The surface that this binder covered had two parts: a stretch of helices rich in leucine and alanine, and beside it a set of strands and loops carrying arginines and lysines. It belonged to a DUF6998 domain-containing protein from Micrococcaceae, and the binder was a helical minibinder of 82 residues.

The target's sequence was: MTTDQAARLAMLTNHELLEMPYALLVELKRRCIIRTADLVGGVGEHLAWRMYGGVLASNGNKAYDLTDPGDRLIQVKARVASRGEGSLKIGLRSTDGFDACLVLLLDPQTLRPLMAREVSQEGVLGMKARKRSLFISDFRAAGIDVLDRASYAWEAVGRDG

The starting design was: SVEEQDEADLLAILALFEEKMTKFVISNDLYFDLKMLEDDPEERDEEEMARTRAELASLARQMISLVNQMQRHVEAIERRHQ

Structure prediction before any mutation:
Amino acid sequence: MTTDQAARLAMLTNHELLEMPYALLVELKRRCIIRTADLVGGVGEHLAWRMYGGVLASNGNKAYDLTDPGDRLIQVKARVASRGEGSLKIGLRSTDGFDACLVLLLDPQTLRPLMAREVSQEGVLGMKARKRSLFISDFRAAGIDVLDRASYAWEAVGRDG
Amino acid sequence: SVEEQDEADLLAILALFEEKMTKFVISNDLYFDLKMLEDDPEERDEEEMARTRAELASLARQMISLVNQMQRHVEAIERRHQ
């Protein structure tokens, strides 16, 4: 953030200052980048939508997050790189309601993708058969590397800005 | 010079704000990861979820304080350019 950006933040009203932690979430919601207060999950779903196209599922859907133009059901899981990849759990409520899972690791400072892997439902089931809990490290070499696509989507968010 | 000191102070406060914002992103991610498992008695961690929610609130208050400090410095800089 530059000196000019800091000056603009400092010009906020007292009301805006008191609401500041939520103002970020509210503005990202107004821009349709996130749909809930779950910032990282919301950005992950938005990036997936830019990567694949299609239609985002309703917030109540527990099995998938996105239907792509080819009618594939995509589950999206995103975490930030706050600790070692073997300690960042990927929680799955269901493994039988999606065709593929997109797993994203994002930089906590910029939300830029650091890893992006698309894994088939069969691939996820095979991993779950061997381990009760899955972590970001389990996805590092799984499925298809789609980091370039995720990175392009992230840059597109900045251009629309 | 006084102008150089004001700019240095503003940039230092901005760096602290960015640090708190990064911690907010990290805590938000953790909170919703914990919340996803709150109904599973083997995986849930109500104590850590409460601690993380409290940390989010604390970070919010700290960021508000830093914005107030930045506003004071911006006003000082603008007064000197009269």
């Amino acid at each position: 953030m530059t000196t000019d950006q800091a000056a603009r933040l400092a010009m906020l009203t007292n009301h805006e200052l008191l609401e500041m932690p939520y103002a970020l979430l509210v503005e990202l919601k107004r821009r349709c980048i996130i749909r809930t207060a779950d910032l990282v999950g919301g950005v992950g779903e938005h990036l997936a939508w830019r990567m694949y196209g299609g239609v985002l599922a309703s917030n109540g859907n527990k099995a998938y997050d996105l239907t792509d133009p080819g009618d594939r059901l995509i589950q999206v899981k995103a975490r930030v790189a706050s600790r070692g990849e073997g300690s960042l759990k990927i929680g799955l409520r269901s493994t039988d309601g999606f065709d593929a899972c997109l797993v994203l690791l994002l930089d906590p400072q910029t939300l830029r993708p650091l890893m992006a892997r698309e894994v088939s439902q069969e691939g996820v089931l095979g991993m779950k058969a061997r381990k009760r809990s899955l972590f970001i490290s389990d996805f590092r070499a799984a499925g298809i590397d789609v980091l370039d696509r995720a990175s392009y989507a992230w840059e597109a968010v900045g251009r629309d800005g | 010079s006084v102008e150089e000191q004001d700019e240095a102070d503003l940039l230092a406060i901005l760096a602290l704000f960015e640090e708190k914002m990064t911690k907010f992103v990290i805590s938000n991610d953790l909170y919703f990861d914990l919340k996803m498992l709150e109904d599973d008695p083997e995986e849930r961690d109500e104590e850590e979820m409460a601690r993380t929610r409290a940390e989010l609130a604390s970070l919010a208050r700290q960021m508000i304080s830093l914005v107030n400090q930045m506003q004071r410095h911006v006003e000082a800089i603008e007064r000197r350019h009269q």

Every structure and binding effect here was computed, and none was measured. Each candidate was compared with the best design so far, which we will call the reference.

We began with N28A and D29H, in the binder's first helix. N28 had hydrogen-bonded to the backbone of target A37 and L39. D29 had formed a salt bridge with target R79, hydrogen-bonded to the V80 backbone and touched V40. Introduced together, the edits gave a predicted affinity that was severely compromised. No reliable pose emerged. Losing these polar anchors was a plausible cause, though neither edit could be blamed individually.

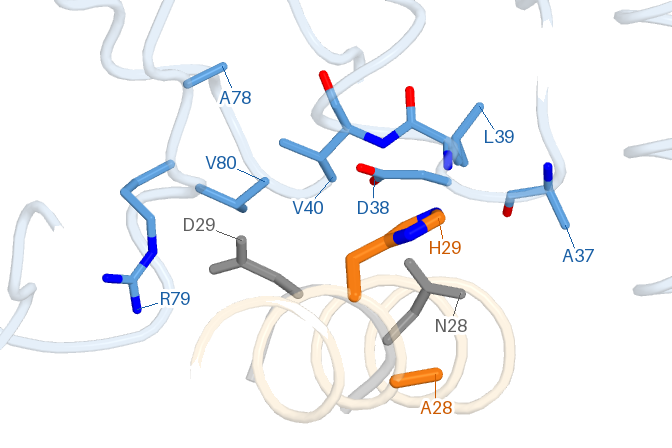
N28A and D29H near target A37, L39, R79 and V80, with old side chains gray, new ones orange and target residues blue. The close-ups each come from a single predicted structure, whose polar contacts are dashed; the description keeps to bonds found in a majority of the models.

Next came F17L, where the binder's phenylalanine had rested on target M20. The predicted change in binding was negligible. Leucine only grazed that methionine, but the pose shifted and binder M21 met it instead, perhaps compensating.

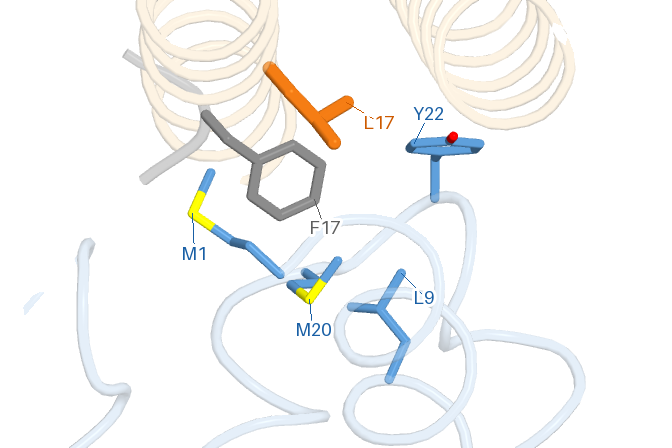
F17L beside target L9 and M20.

E18Q and I26F altered residues that had touched target M1 and, in the case of I26, S82 and P108. For binding to the target, the pair was predicted to be detrimental. The complex could not be placed with confidence. A ring may have crowded the isoleucine's site, but E18Q could also have contributed.

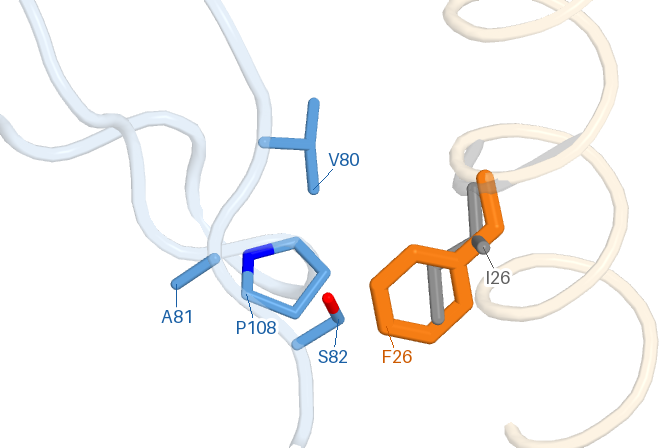
I26F beside target S82 and P108.

Then came N28Q with D33G. N28 had held the backbone of target A37 and L39, and D33 had paired with target R79. These edits left the predicted affinity conserved. In a shifted pose, glutamine kept the backbone hydrogen bonds, while glycine made no lasting contact. That suggested that an amide of either length could serve at 28, and that the salt bridge at 33 was dispensable.

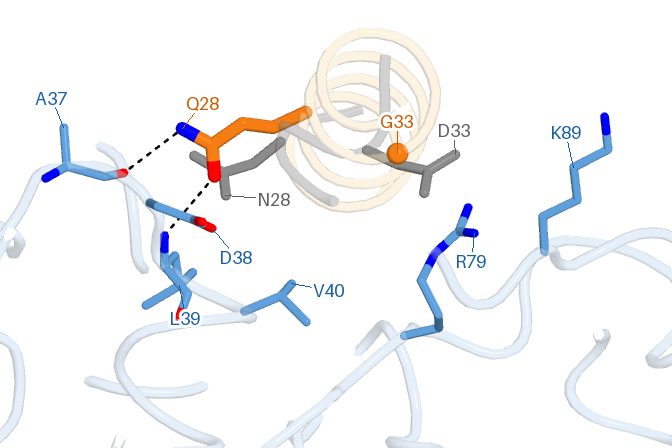
N28Q and D33G with target A37, L39 and R79.

D33Y replaced the same aspartate, the partner of target R79, on its own. The computed change in binding was a clear increase. Tyrosine lay against both R79 and K89 of the target. An aromatic ring can cover the long hydrocarbon stems of basic residues and interact with their charges, which probably outweighed an exposed salt bridge. This candidate became the reference.

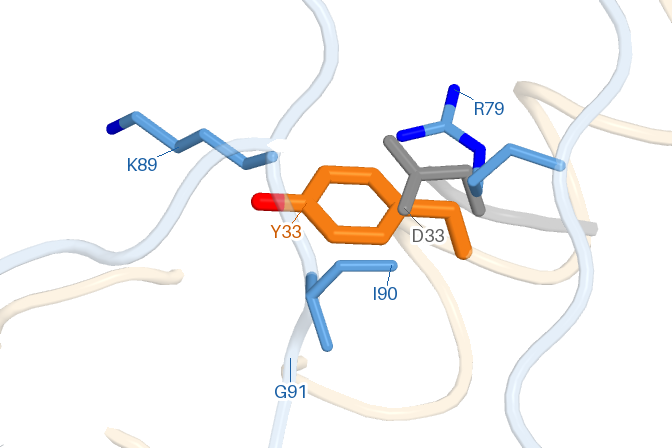
D33Y with target R79 and K89.

M36Q changed a methionine that had touched target G91 and R93, with a backbone hydrogen bond to R93. For binding, it was predicted to be neutral. Glutamine retained the R93 contacts and hydrogen-bonded to target K77, apparently an even trade for the G91 contact. We kept the reference.

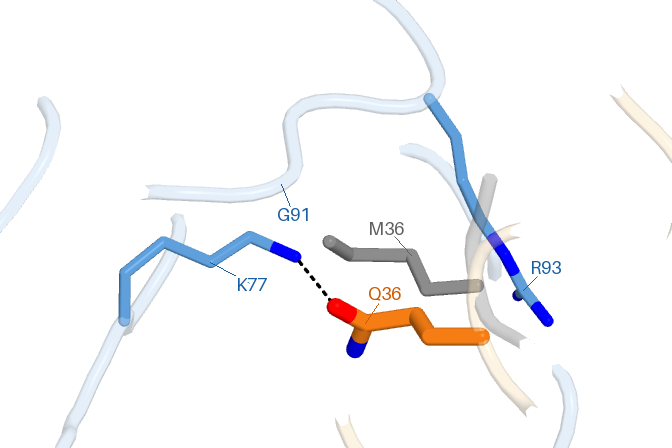
M36Q with target K77, G91 and R93.

D29W took us back to the aspartate set against target V40, R79 and V80. Introduced into the binder, it gave a sharply reduced predicted affinity. There was no trustworthy pose to inspect. Tryptophan lacks the charge and is much bulkier, so this result, like the earlier one involving histidine, suggested a need for a small acidic residue.

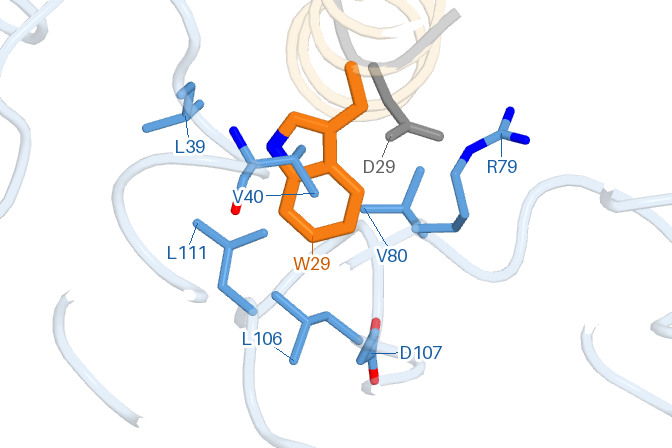
D29W, laid onto the earlier design's pose, among target L39, V40, R79 and V80.

Y33D and V74K removed the ring from target R79 and K89 and replaced a second-helix valine that had no stable contact in the reference. The predicted change in binding was a large decrease. Aspartate regained its salt bridge to R79 but lost K89, and lysine merely brushed target A10, L12 and N14. Undoing the tyrosine probably explained part of the loss, and a charge near that mostly nonpolar patch may have added to it.

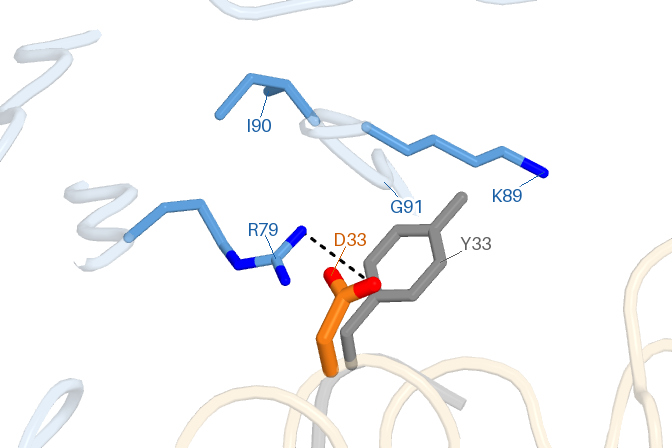
Y33D with target R79 and K89.

M36A trimmed the methionine that lay on target G91 and R93. The edit was predicted to be neutral for binding. Alanine made no persistent contact, which implied that the long side chain had contributed little.

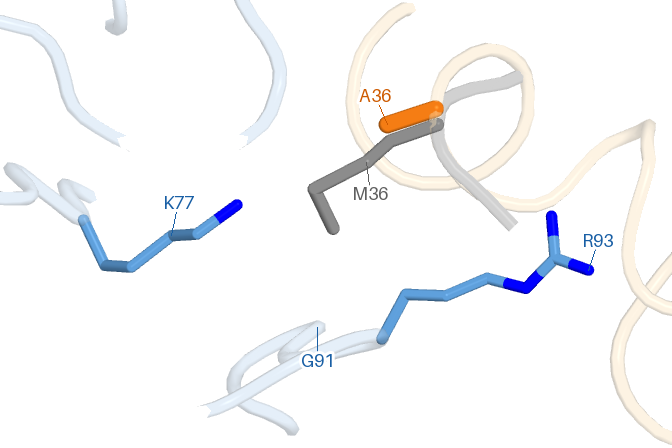
M36A near target K77, G91 and R93.

In L14I and V74L, the leucine had touched target M1 and A6, while the valine had no regular partner. The modelled affinity was preserved. Isoleucine kept only M1, and leucine at 74 found nothing to hold. These sites seemed tolerant of modest hydrophobic swaps.

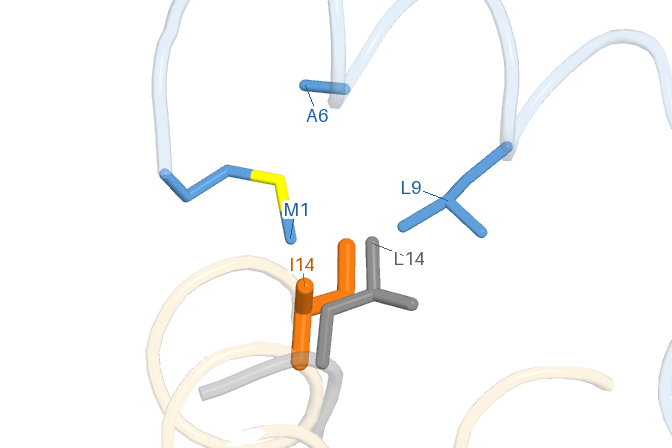
L14I with target M1, A6 and L9.

L10I came with F17L. Binder L10 had no steady contact in this reference, and F17 sat on target M20. Computed binding showed essentially no change. Neither new residue engaged the target, a further sign that the ring's contact with M20 mattered little.

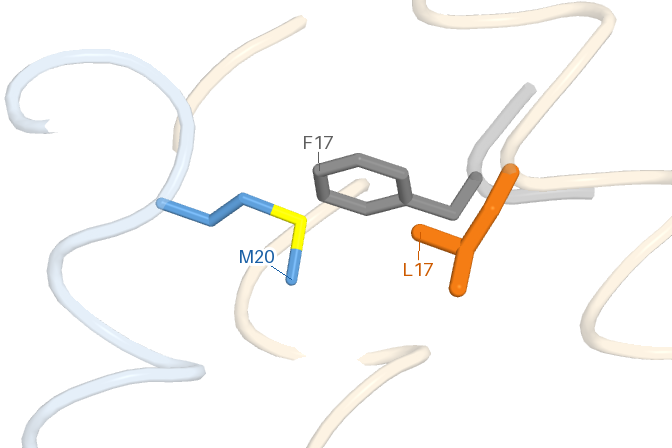
F17L beside target M20.

I64E put a charge on the second helix, where the isoleucine had no consistent target contact. For binding, the prediction was neutral. Glutamate also stayed clear, presumably remaining solvated, and binder E18 lost its hydrogen bond to the target M1 backbone without evident cost.

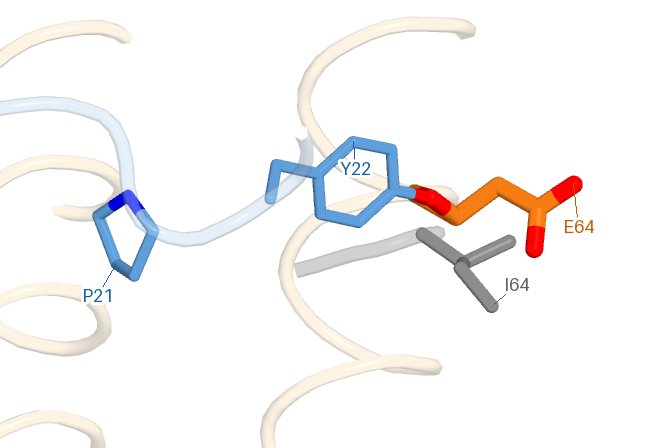
I64E near target P21 and Y22.

E78Q removed a charge farther along that helix, at another residue without a target partner. The resulting affinity was predicted to be about the same. Glutamine made no contact either, although the pose moved and binder E18 let go of target M1.

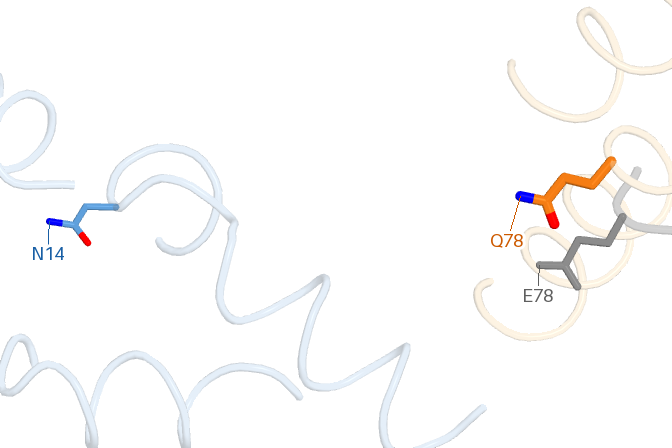
E78Q near target N14.

E18G and M36G stripped the side chains that had met target M1 and target G91 and R93, respectively. The predicted change in binding was a steep decrease. Neither glycine held the target. Lost contacts explained this poorly, since both sets had been given up harmlessly before. Two flexible glycines may have weakened the first helix, although one had been tolerated at 33.

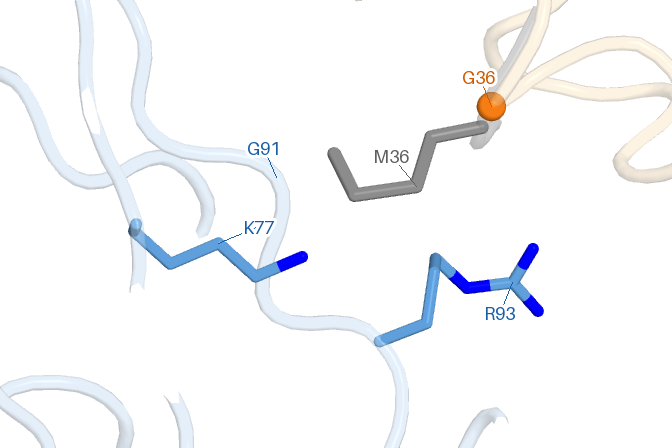
M36G near target K77, G91 and R93.

F32L replaced the ring that lay over target A37 and D38. For binding to the target, it was predicted to be highly detrimental. No dependable pose was found. Leucine is also hydrophobic, so the broad, flat shape of phenylalanine was probably what suited this loop.

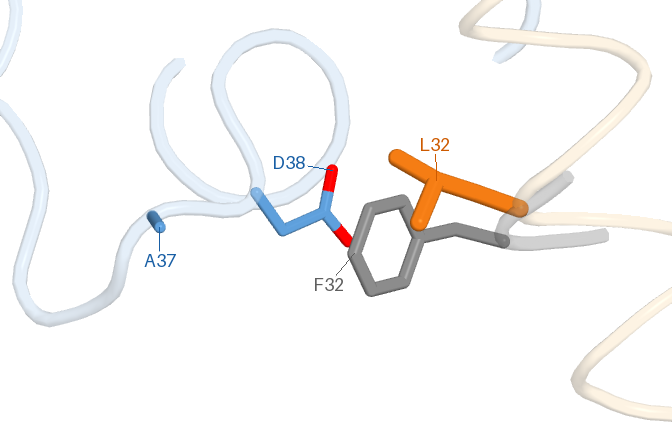
F32L with target A37 and D38.

K20Y was combined with M36Q. The lysine had made no sustained contact, and the methionine had touched target G91 and R93. Together, the edits gave a predicted affinity that was greatly improved. Tyrosine packed against target L17 and P21 and hydrogen-bonded to the L17 backbone, while glutamine touched G91. The pose shifted, bringing binder F17 onto target L17 and binder F24 onto target L25.

Because M36Q alone had been neutral, the tyrosine was the likely source of the gain, its ring covering nonpolar surface and its hydroxyl finding a backbone partner. Both edits passed into the new reference.

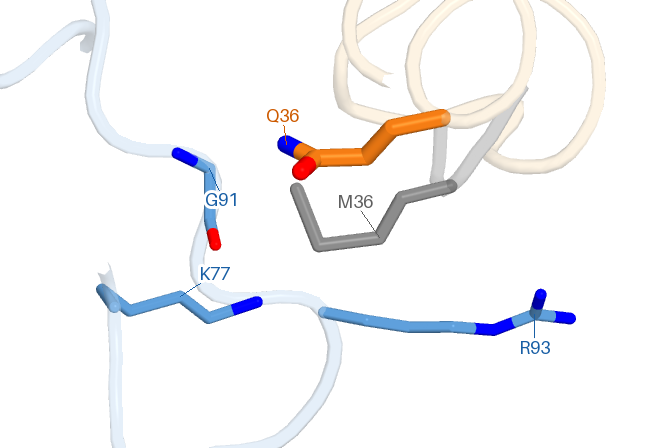
M36Q with target K77, G91 and R93.

F24M changed the binder residue now resting on target P21 and L25. The computed change in binding was insignificant. Methionine kept P21 and exchanged L25 for L39, suggesting that a flexible hydrophobic chain could fill this space about as well. The reference stood.

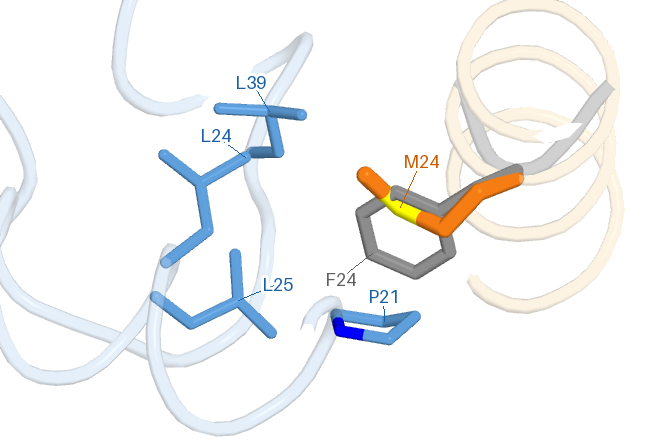
F24M among target P21, L24, L25 and L39.

The best design overall therefore carried K20Y, D33Y and M36Q. It had a confidently modelled interface and was predicted to bind far better than the start.

Its sequence was: SVEEQDEADLLAILALFEEYMTKFVISNDLYFYLKQLEDDPEERDEEEMARTRAELASLARQMISLVNQMQRHVEAIERRHQ

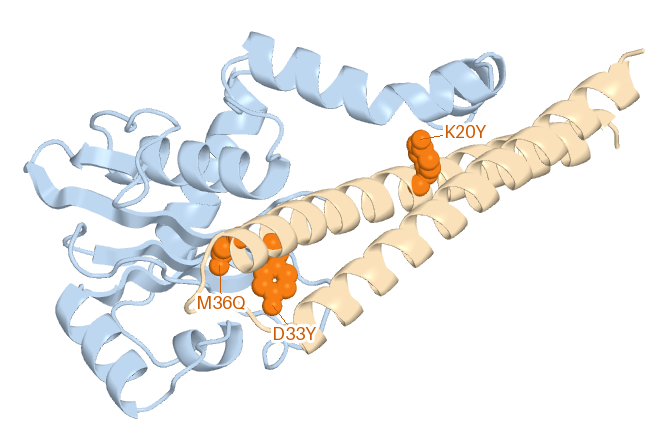
The final complex, with the target pale blue, the binder pale orange and the side chains that differ from the start as orange spheres.

So what did this target want? The predictions favored an interface carried by the binder's first helix, with tyrosine at 20 against target L17 and P21, and tyrosine at 33 against target R79 and K89. Between them, they favored aspartate at 29 to pair with R79, phenylalanine at 32 over target A37 and D38, and an amide at 28 for the backbone of target A37 and L39. Position 24 accepted either phenylalanine or methionine, while 10, 14, 17, 36, 64 and 78 tolerated some variation.

The clearest things to avoid were tryptophan at 29 and leucine at 32. Phenylalanine at 26, lysine at 74 and glycines at 18 and 36 were also suspect, though each was seen only in a pair of edits. Above all, the predictions favored keeping the central polar anchors and adding aromatic rings where the target offered surface that was still uncovered.